# Designing a minibinder for a NiFe-hydrogenase maturation factor

Target, a NiFe-hydrogenase maturation factor from Methanonatronarchaeaceae: MTNTAIIGLGNLLLGDEGLGIKAVQELTEEAPDNVSVIDGGTPGFRLLNSFEEYEKVIIIDAVKMQKEKGDIVEFKVNKAPDIEKLSLSAHDIDFLDALAVGEEMEILPEIKVYGIEIGKVDRTNYTMELSKEIKEKLPKLIEKVLSEVKNESNPQKTHNN

Starting binder: SEEEEEEKEKKKKKIVRRLFKMADDIRQSINERKIKVQEMIKSAQEKLEEGGNKSEEEIMEELEEIDEKLEEFKEEIHKLLLKKILKVLK

Every structure here is computed, and every statement about binding is a prediction from a modelled interface, not a measurement.

## Along the binder's two helices

Q: The starting binder is the first parent. What follows from Ile35Glu and Gln45Glu in its helix 1, with Asp67Asn in helix 2?

A: Predicted binding is weaker, so the parent stays. Neither design can be placed reliably on the target, which leaves no contacts to explain the difference.

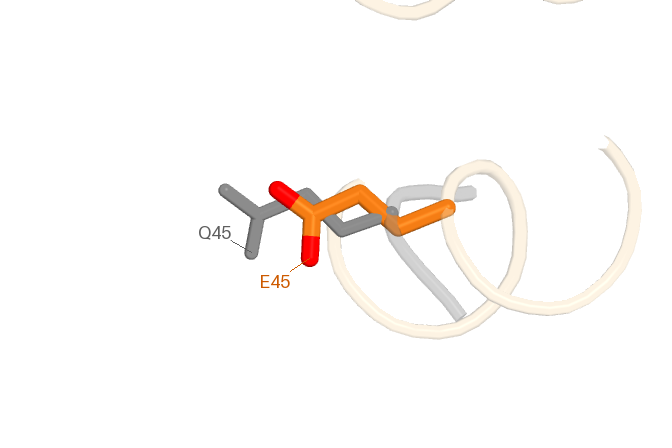
Gln45Glu, with the old binder laid onto the new pose, the old side chain gray and the new orange; target residues, blue in close-ups, are too distant to appear. Throughout, dashed lines are the polar contacts of just the one model drawn; the text follows the consensus of the predictions, so the two can differ.

Q: How does the parent respond to Asp24Asn in helix 1 and Asp67Leu in helix 2?

A: The pair is predicted to be harmful and is dropped. It removes two negative charges, but the binder's position is uncertain both before and after.

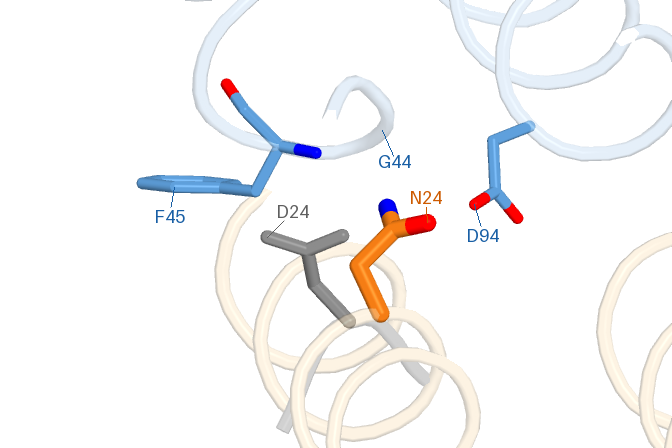
Asp24Asn near target Gly44, Phe45 and Asp94, with the old binder laid onto the new pose.

Q: What about Asn31Ser and Lys42Pro, both in helix 1?

A: The predicted effect is negative, and the parent stands. Proline tends to disrupt helices and may do so here, though neither design gives a dependable complex to inspect.

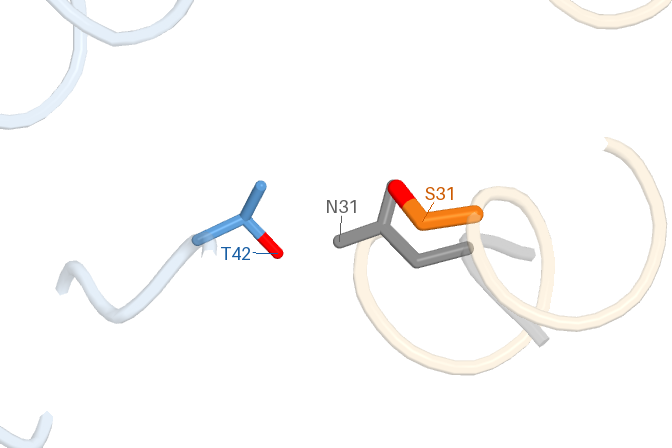
Asn31Ser beside target Thr42.

Q: What do Val16Leu and Asp24Gln, also in helix 1, do?

A: Predicted binding is stronger, and this variant becomes the parent. The binder now takes up a defined position, with its Leu16 against target Met105 and its Gln24 grazing target Arg46, Leu47 and Leu48. Leucine reaches farther than valine, and both new residues favor helices more than those they replace. Either change could be responsible.

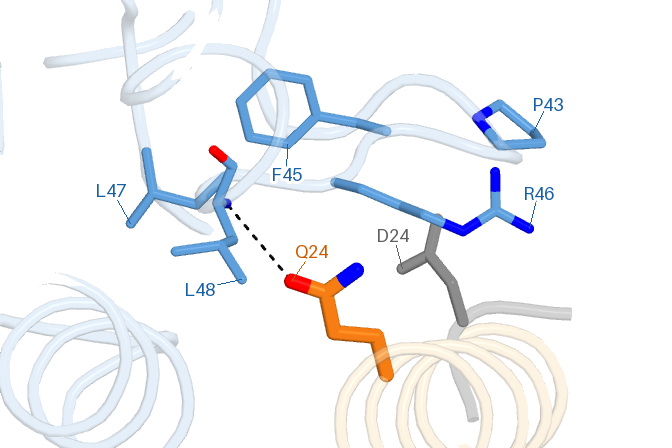
Asp24Gln with target Pro43, Phe45, Arg46, Leu47 and Leu48.

## Facing target Leu13, Asp97, Met105 and Tyr126

Q: With Leu16 and Gln24 in place, what comes of Gln38Leu and Glu49Lys in helix 1, plus Leu82Phe in helix 2?

A: The modelled interaction gets much weaker, and the variant is set aside. In the parent, Gln38 hydrogen-bonds to target Asn11 and rests against target Tyr126, while binder Glu49 and Leu82 make no lasting contact. The variant has no reliable placement. Leucine cannot supply that hydrogen bond, a plausible cause that these combined changes do not isolate.

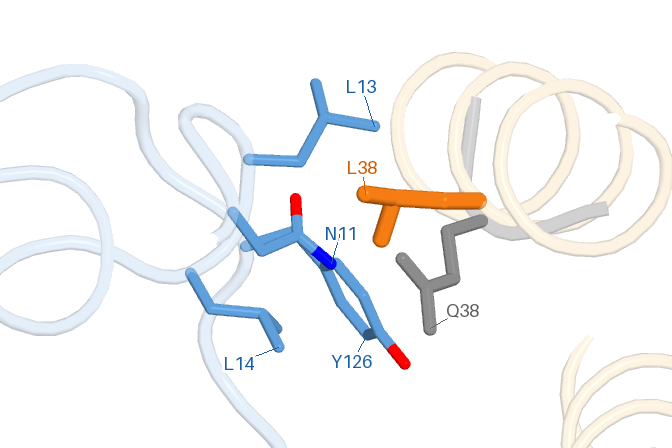
Gln38Leu among target Asn11, Leu13, Leu14 and Tyr126, with the variant laid onto the parent's pose.

Q: How does a variant with Leu16His and Asp25Asn in helix 1 and Leu89Lys in helix 2 fare?

A: It is predicted to bind far more weakly and is discarded. The parent's Leu16 and Leu89 lie against target Met105 and Glu104 respectively, and its Asp25 only brushes target Arg46. Making both leucines polar may remove nonpolar packing along that target helix, which would fit the loss of a defined binding position.

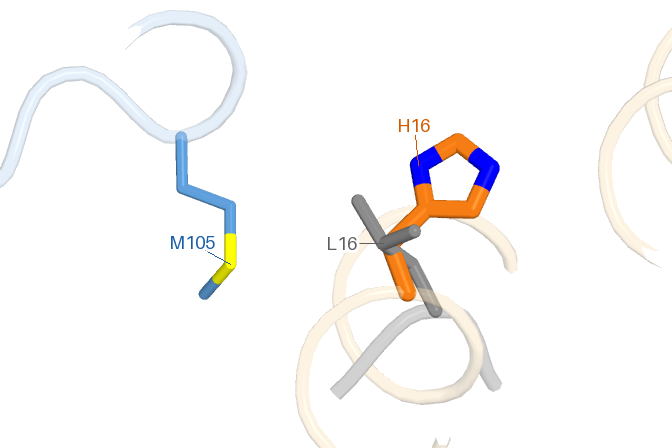
Leu16His beside target Met105, with the variant laid onto the parent's pose.

Q: What is the effect of Ile35Asp in helix 1 with Leu80Lys in helix 2?

A: The predicted effect is strongly negative, so neither is kept. Binder Ile35 sits against target Leu13 in the parent, and the variant no longer docks convincingly. A charged aspartate is probably a poor partner for that leucine. Binder Leu80 has no consistent target contact, although replacing it could affect the binder's own fold.

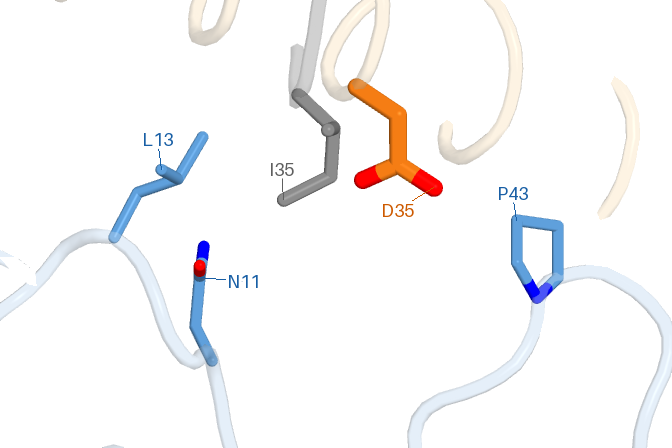
Ile35Asp with target Asn11, Leu13 and Pro43.

Q: Suppose helix 1 takes Phe20Leu, Arg27Leu and Gln38Ile. What happens?

A: Predicted binding is much weaker, and the parent remains. Its Phe20 nestles among target Leu48, Asp97, Ala98 and Val101, its Arg27 forms salt bridges with target Asp94 and Asp97, and its Gln38 hydrogen-bonds to target Asn11. Hydrocarbon side chains cannot replace those polar links, which may explain why the variant finds no clear position. Each change's share is unknown.

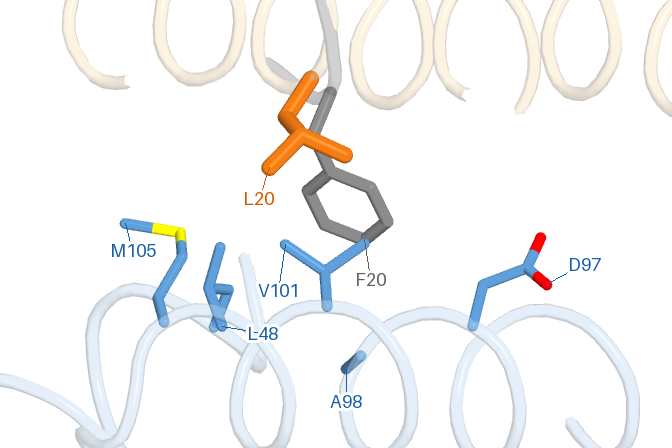
Phe20Leu among target Leu48, Asp97, Ala98, Val101 and Met105, with the variant laid onto the parent's pose.

Q: And Asp67Asn with Glu75Asp, both in helix 2?

A: These changes are predicted to be harmful and are left behind. In the parent, Asp67 skims target Tyr126 and Glu75 leans on target Ile93; the variant's placement is uncertain. A shorter side chain at binder position 75 might lose its reach, but the contacts do not settle the cause.

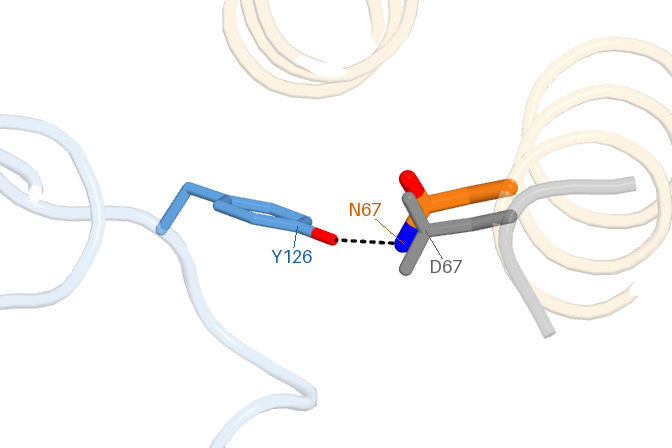
Asp67Asn beside target Tyr126.

Q: What results from Lys42Ile in helix 1 and Lys90Gln at the binder's C-terminus?

A: The variant is predicted to bind far more tightly, and both changes pass into the new parent. Where binder Lys42 meets only target Tyr126, Ile42 packs against target Leu13 as well. Binder Gln38 also gains packing with target Leu13 and Leu14, although binder Gln28, Glu39 and Gln45 lose contacts with target Phe45, Leu13 and the Thr124 backbone respectively.

Binder position 90 has no lasting target contact in either form. The likelier explanation is therefore that a branched, nonpolar side chain suits this leucine and tyrosine patch, though Lys42Ile is not tested alone.

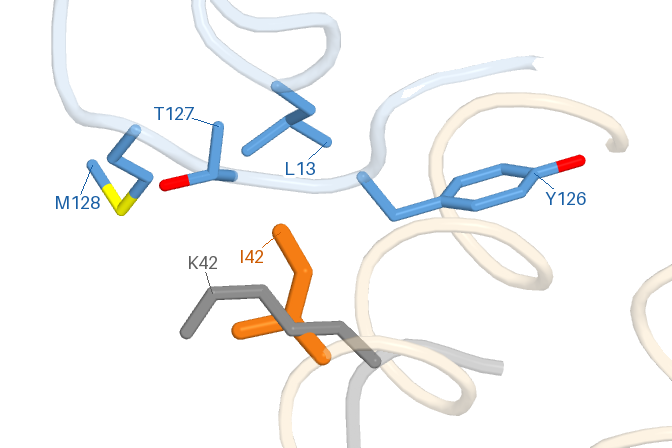
Lys42Ile with target Leu13, Tyr126, Thr127 and Met128.

Q: On this parent, what do Lys13Asn in helix 1 and Leu82Phe in helix 2 do?

A: The modelled interaction gets far weaker, and the pair is not adopted. The parent's Lys13 lies against target Met105, while its Leu82 has no regular target partner. The variant cannot be placed with confidence, and these contacts alone do not explain so large an effect.

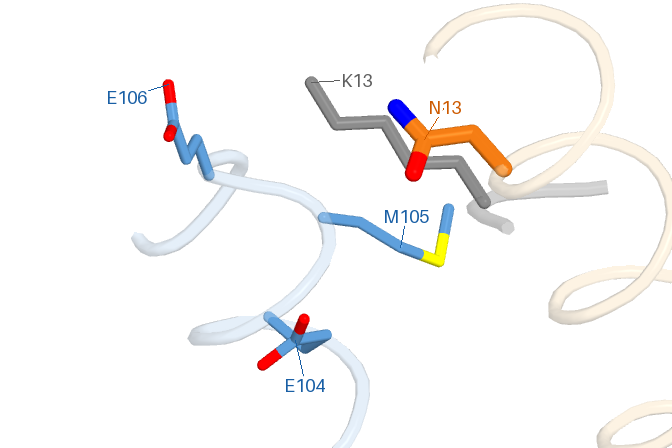
Lys13Asn near target Glu104, Met105 and Glu106.

Q: What if Ile35Asp in helix 1 is paired with Lys79Asn in helix 2?

A: Predicted binding is much weaker, leaving the parent in place. Its Ile35 still contacts target Leu13, whereas its Lys79 does not steadily engage the target. Both variants carrying Asp35 lose a defined binding position despite different companion changes, which strengthens the inference that this site needs a nonpolar residue.

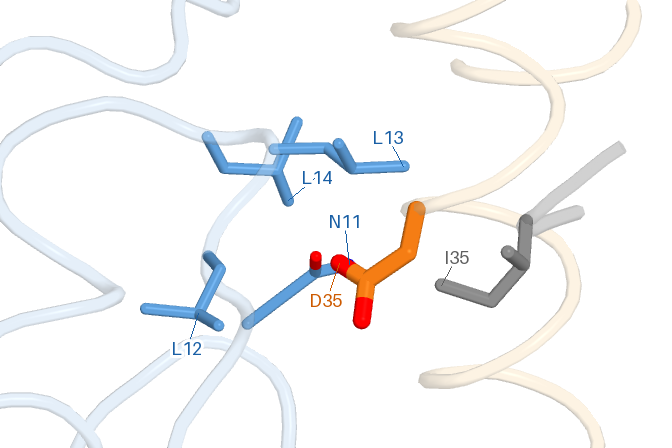
Ile35Asp near target Asn11, Leu12, Leu13 and Leu14, with the variant laid onto the parent's pose.

## Around target Phe45, Asp94 and Val101

Q: How do Lys74Tyr and Leu82Phe, both in helix 2, compare with the parent?

A: They are predicted to be harmless but bring no clear gain, so the parent is retained. Neither original residue holds a target contact. Binder Tyr74 now packs against target His91 and hydrogen-bonds to target Asp94, binder Phe82 meets target Asp97, and binder Gln45 gains a hydrogen bond to the target Tyr126 backbone. Added contacts need not strengthen predicted binding, perhaps because burying polar groups costs them their bonds to water.

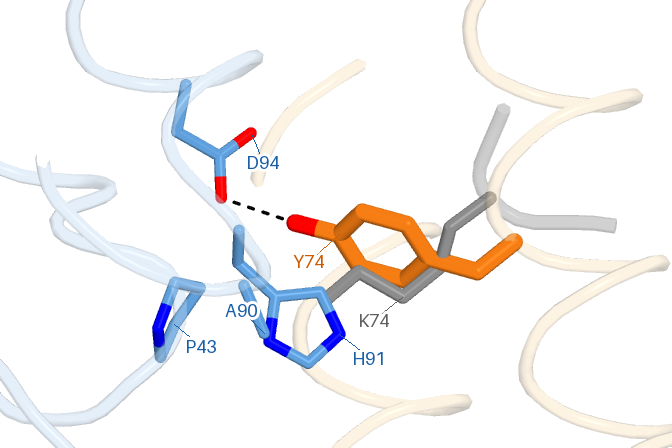
Lys74Tyr with target Pro43, Ala90, His91 and Asp94.

Q: What happens when Phe20Met and Gln28Asp in helix 1 accompany Leu82Phe in helix 2?

A: The modelled interaction gets stronger, and all three are carried forward. The binder shifts on the target. Its Phe20 covers target Phe45, Leu48, Asp97, Ala98 and Val101 in the parent; now Met20 meets target Leu48 and Met105, while Phe82 takes over target Phe45, Asp97 and Val101. Binder Asp28 forms a salt bridge with target Arg46, where glutamine has no steady partner.

Elsewhere, binder Leu16 trades target Glu104 for Met105, binder Arg27 reaches target Gly44, and binder His78 reaches target Phe45. Binder Lys13 leaves target Met105, and binder Glu9 no longer sits near the like charge of target Glu104. Since Phe82 brings no predicted gain in earlier combinations, flexible Met20 may be making room for it, but the salt bridge could matter as much.

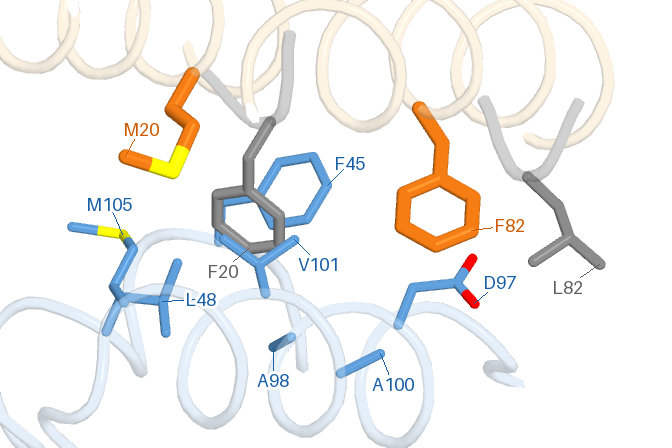
Phe20Met and Leu82Phe among target Phe45, Leu48, Asp97, Val101 and Met105.

## Helix 1 and target Tyr126

Q: Starting from this parent, what do Gln45Asn and Glu49Lys in helix 1 do?

A: Predicted binding is about the same, and the parent stays. Binder residue 45 only grazes target Tyr126 with either amide, and residue 49 has no persistent contact with either charge. Both appear peripheral.

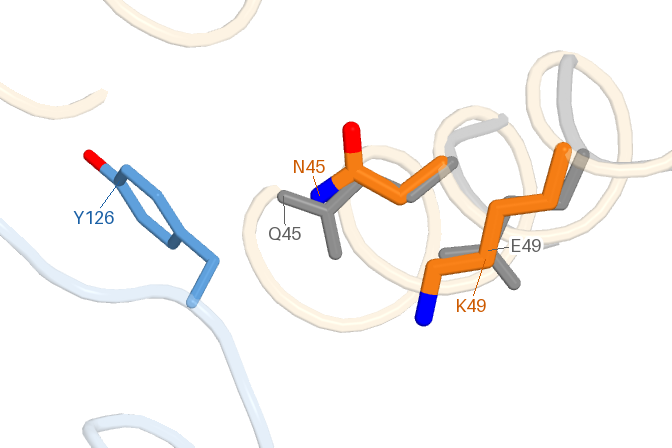
Gln45Asn and Glu49Lys with target Tyr126.

Q: What about Lys13Asn together with Gln45Asn, both in helix 1?

A: The predicted effect is neutral, and neither is kept. Binder Lys13 has no steady contact in this parent, and Asn13 just brushes target Met105. Binder Asn45 keeps a light touch on target Tyr126, while binder Ile85 loses its packing with target Val101. Lys13Asn may be tolerated here because the lysine has already left the interface.

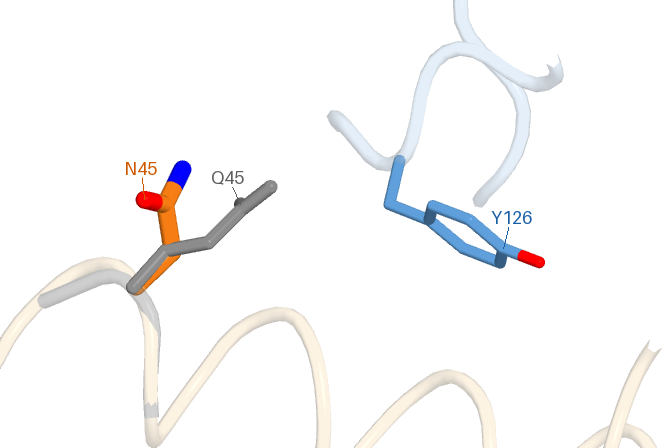
Gln45Asn beside target Tyr126.

Q: How does the binder fare with Glu4Ser, Gln38Leu and Gln45Asn, all in helix 1?

A: It is predicted to bind far more weakly, so the parent holds. The variant lacks a reliable position. In the parent, Gln38 hydrogen-bonds to target Asn11 and packs with target Leu13 and Tyr126. Binder Glu4 makes no lasting contact and Gln45Asn is tolerated twice, so losing the Gln38 amide is the likeliest cause. Every variant replacing it has much weaker predicted binding, though always alongside other changes.

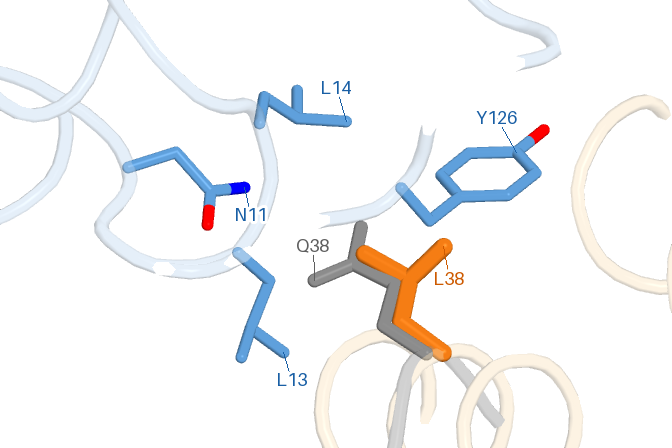
Gln38Leu among target Asn11, Leu13, Leu14 and Tyr126.

## The whole interface

The best design carries Val16Leu, Phe20Met, Asp24Gln, Gln28Asp, Lys42Ile, Leu82Phe and Lys90Gln. Its interface is modelled with confidence, and its predicted binding is far stronger than the starting binder's.

Final binder: SEEEEEEKEKKKKKILRRLMKMAQDIRDSINERKIKVQEMIISAQEKLEEGGNKSEEEIMEELEEIDEKLEEFKEEIHKLLFKKILKVLQ

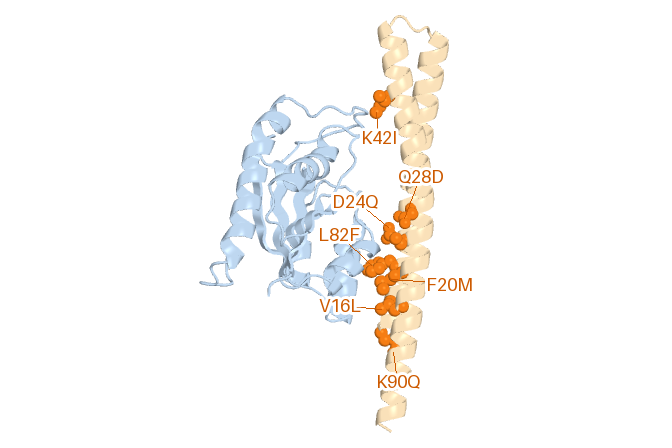
The final complex, with the target pale blue, the binder pale orange and side chains that differ from the start as orange spheres.

The predictions favor a binder that covers two nonpolar patches. Binder Ile35, Ile41 and Ile42 cover the one formed by target Leu13 and Tyr126. Binder Leu16, Met20, Ala23, Phe82, Ile85 and Leu89 supply hydrophobic side chains for the other, around target Phe45, Leu48, Val101 and Met105.

They also favor matched polar partners. Binder Gln38, Asn31 and Gln24 offer amides to target Asn11, Thr42 and the Phe45 and Arg46 backbone respectively. Binder His78 hydrogen-bonds to target Asp94 and Asp97, and binder Asp67 to target Tyr126. Binder Arg17, Arg27 and Asp28 pair with the opposite charges of target Glu52, Asp94 and Arg46.

Judging from combined changes, the predictions disfavor an acid at binder position 35, nonpolar replacements for Arg27 or Gln38, polar replacements for Leu16 and Leu89, and proline within helix 1. Binder positions 45 and 49 appear to leave more freedom.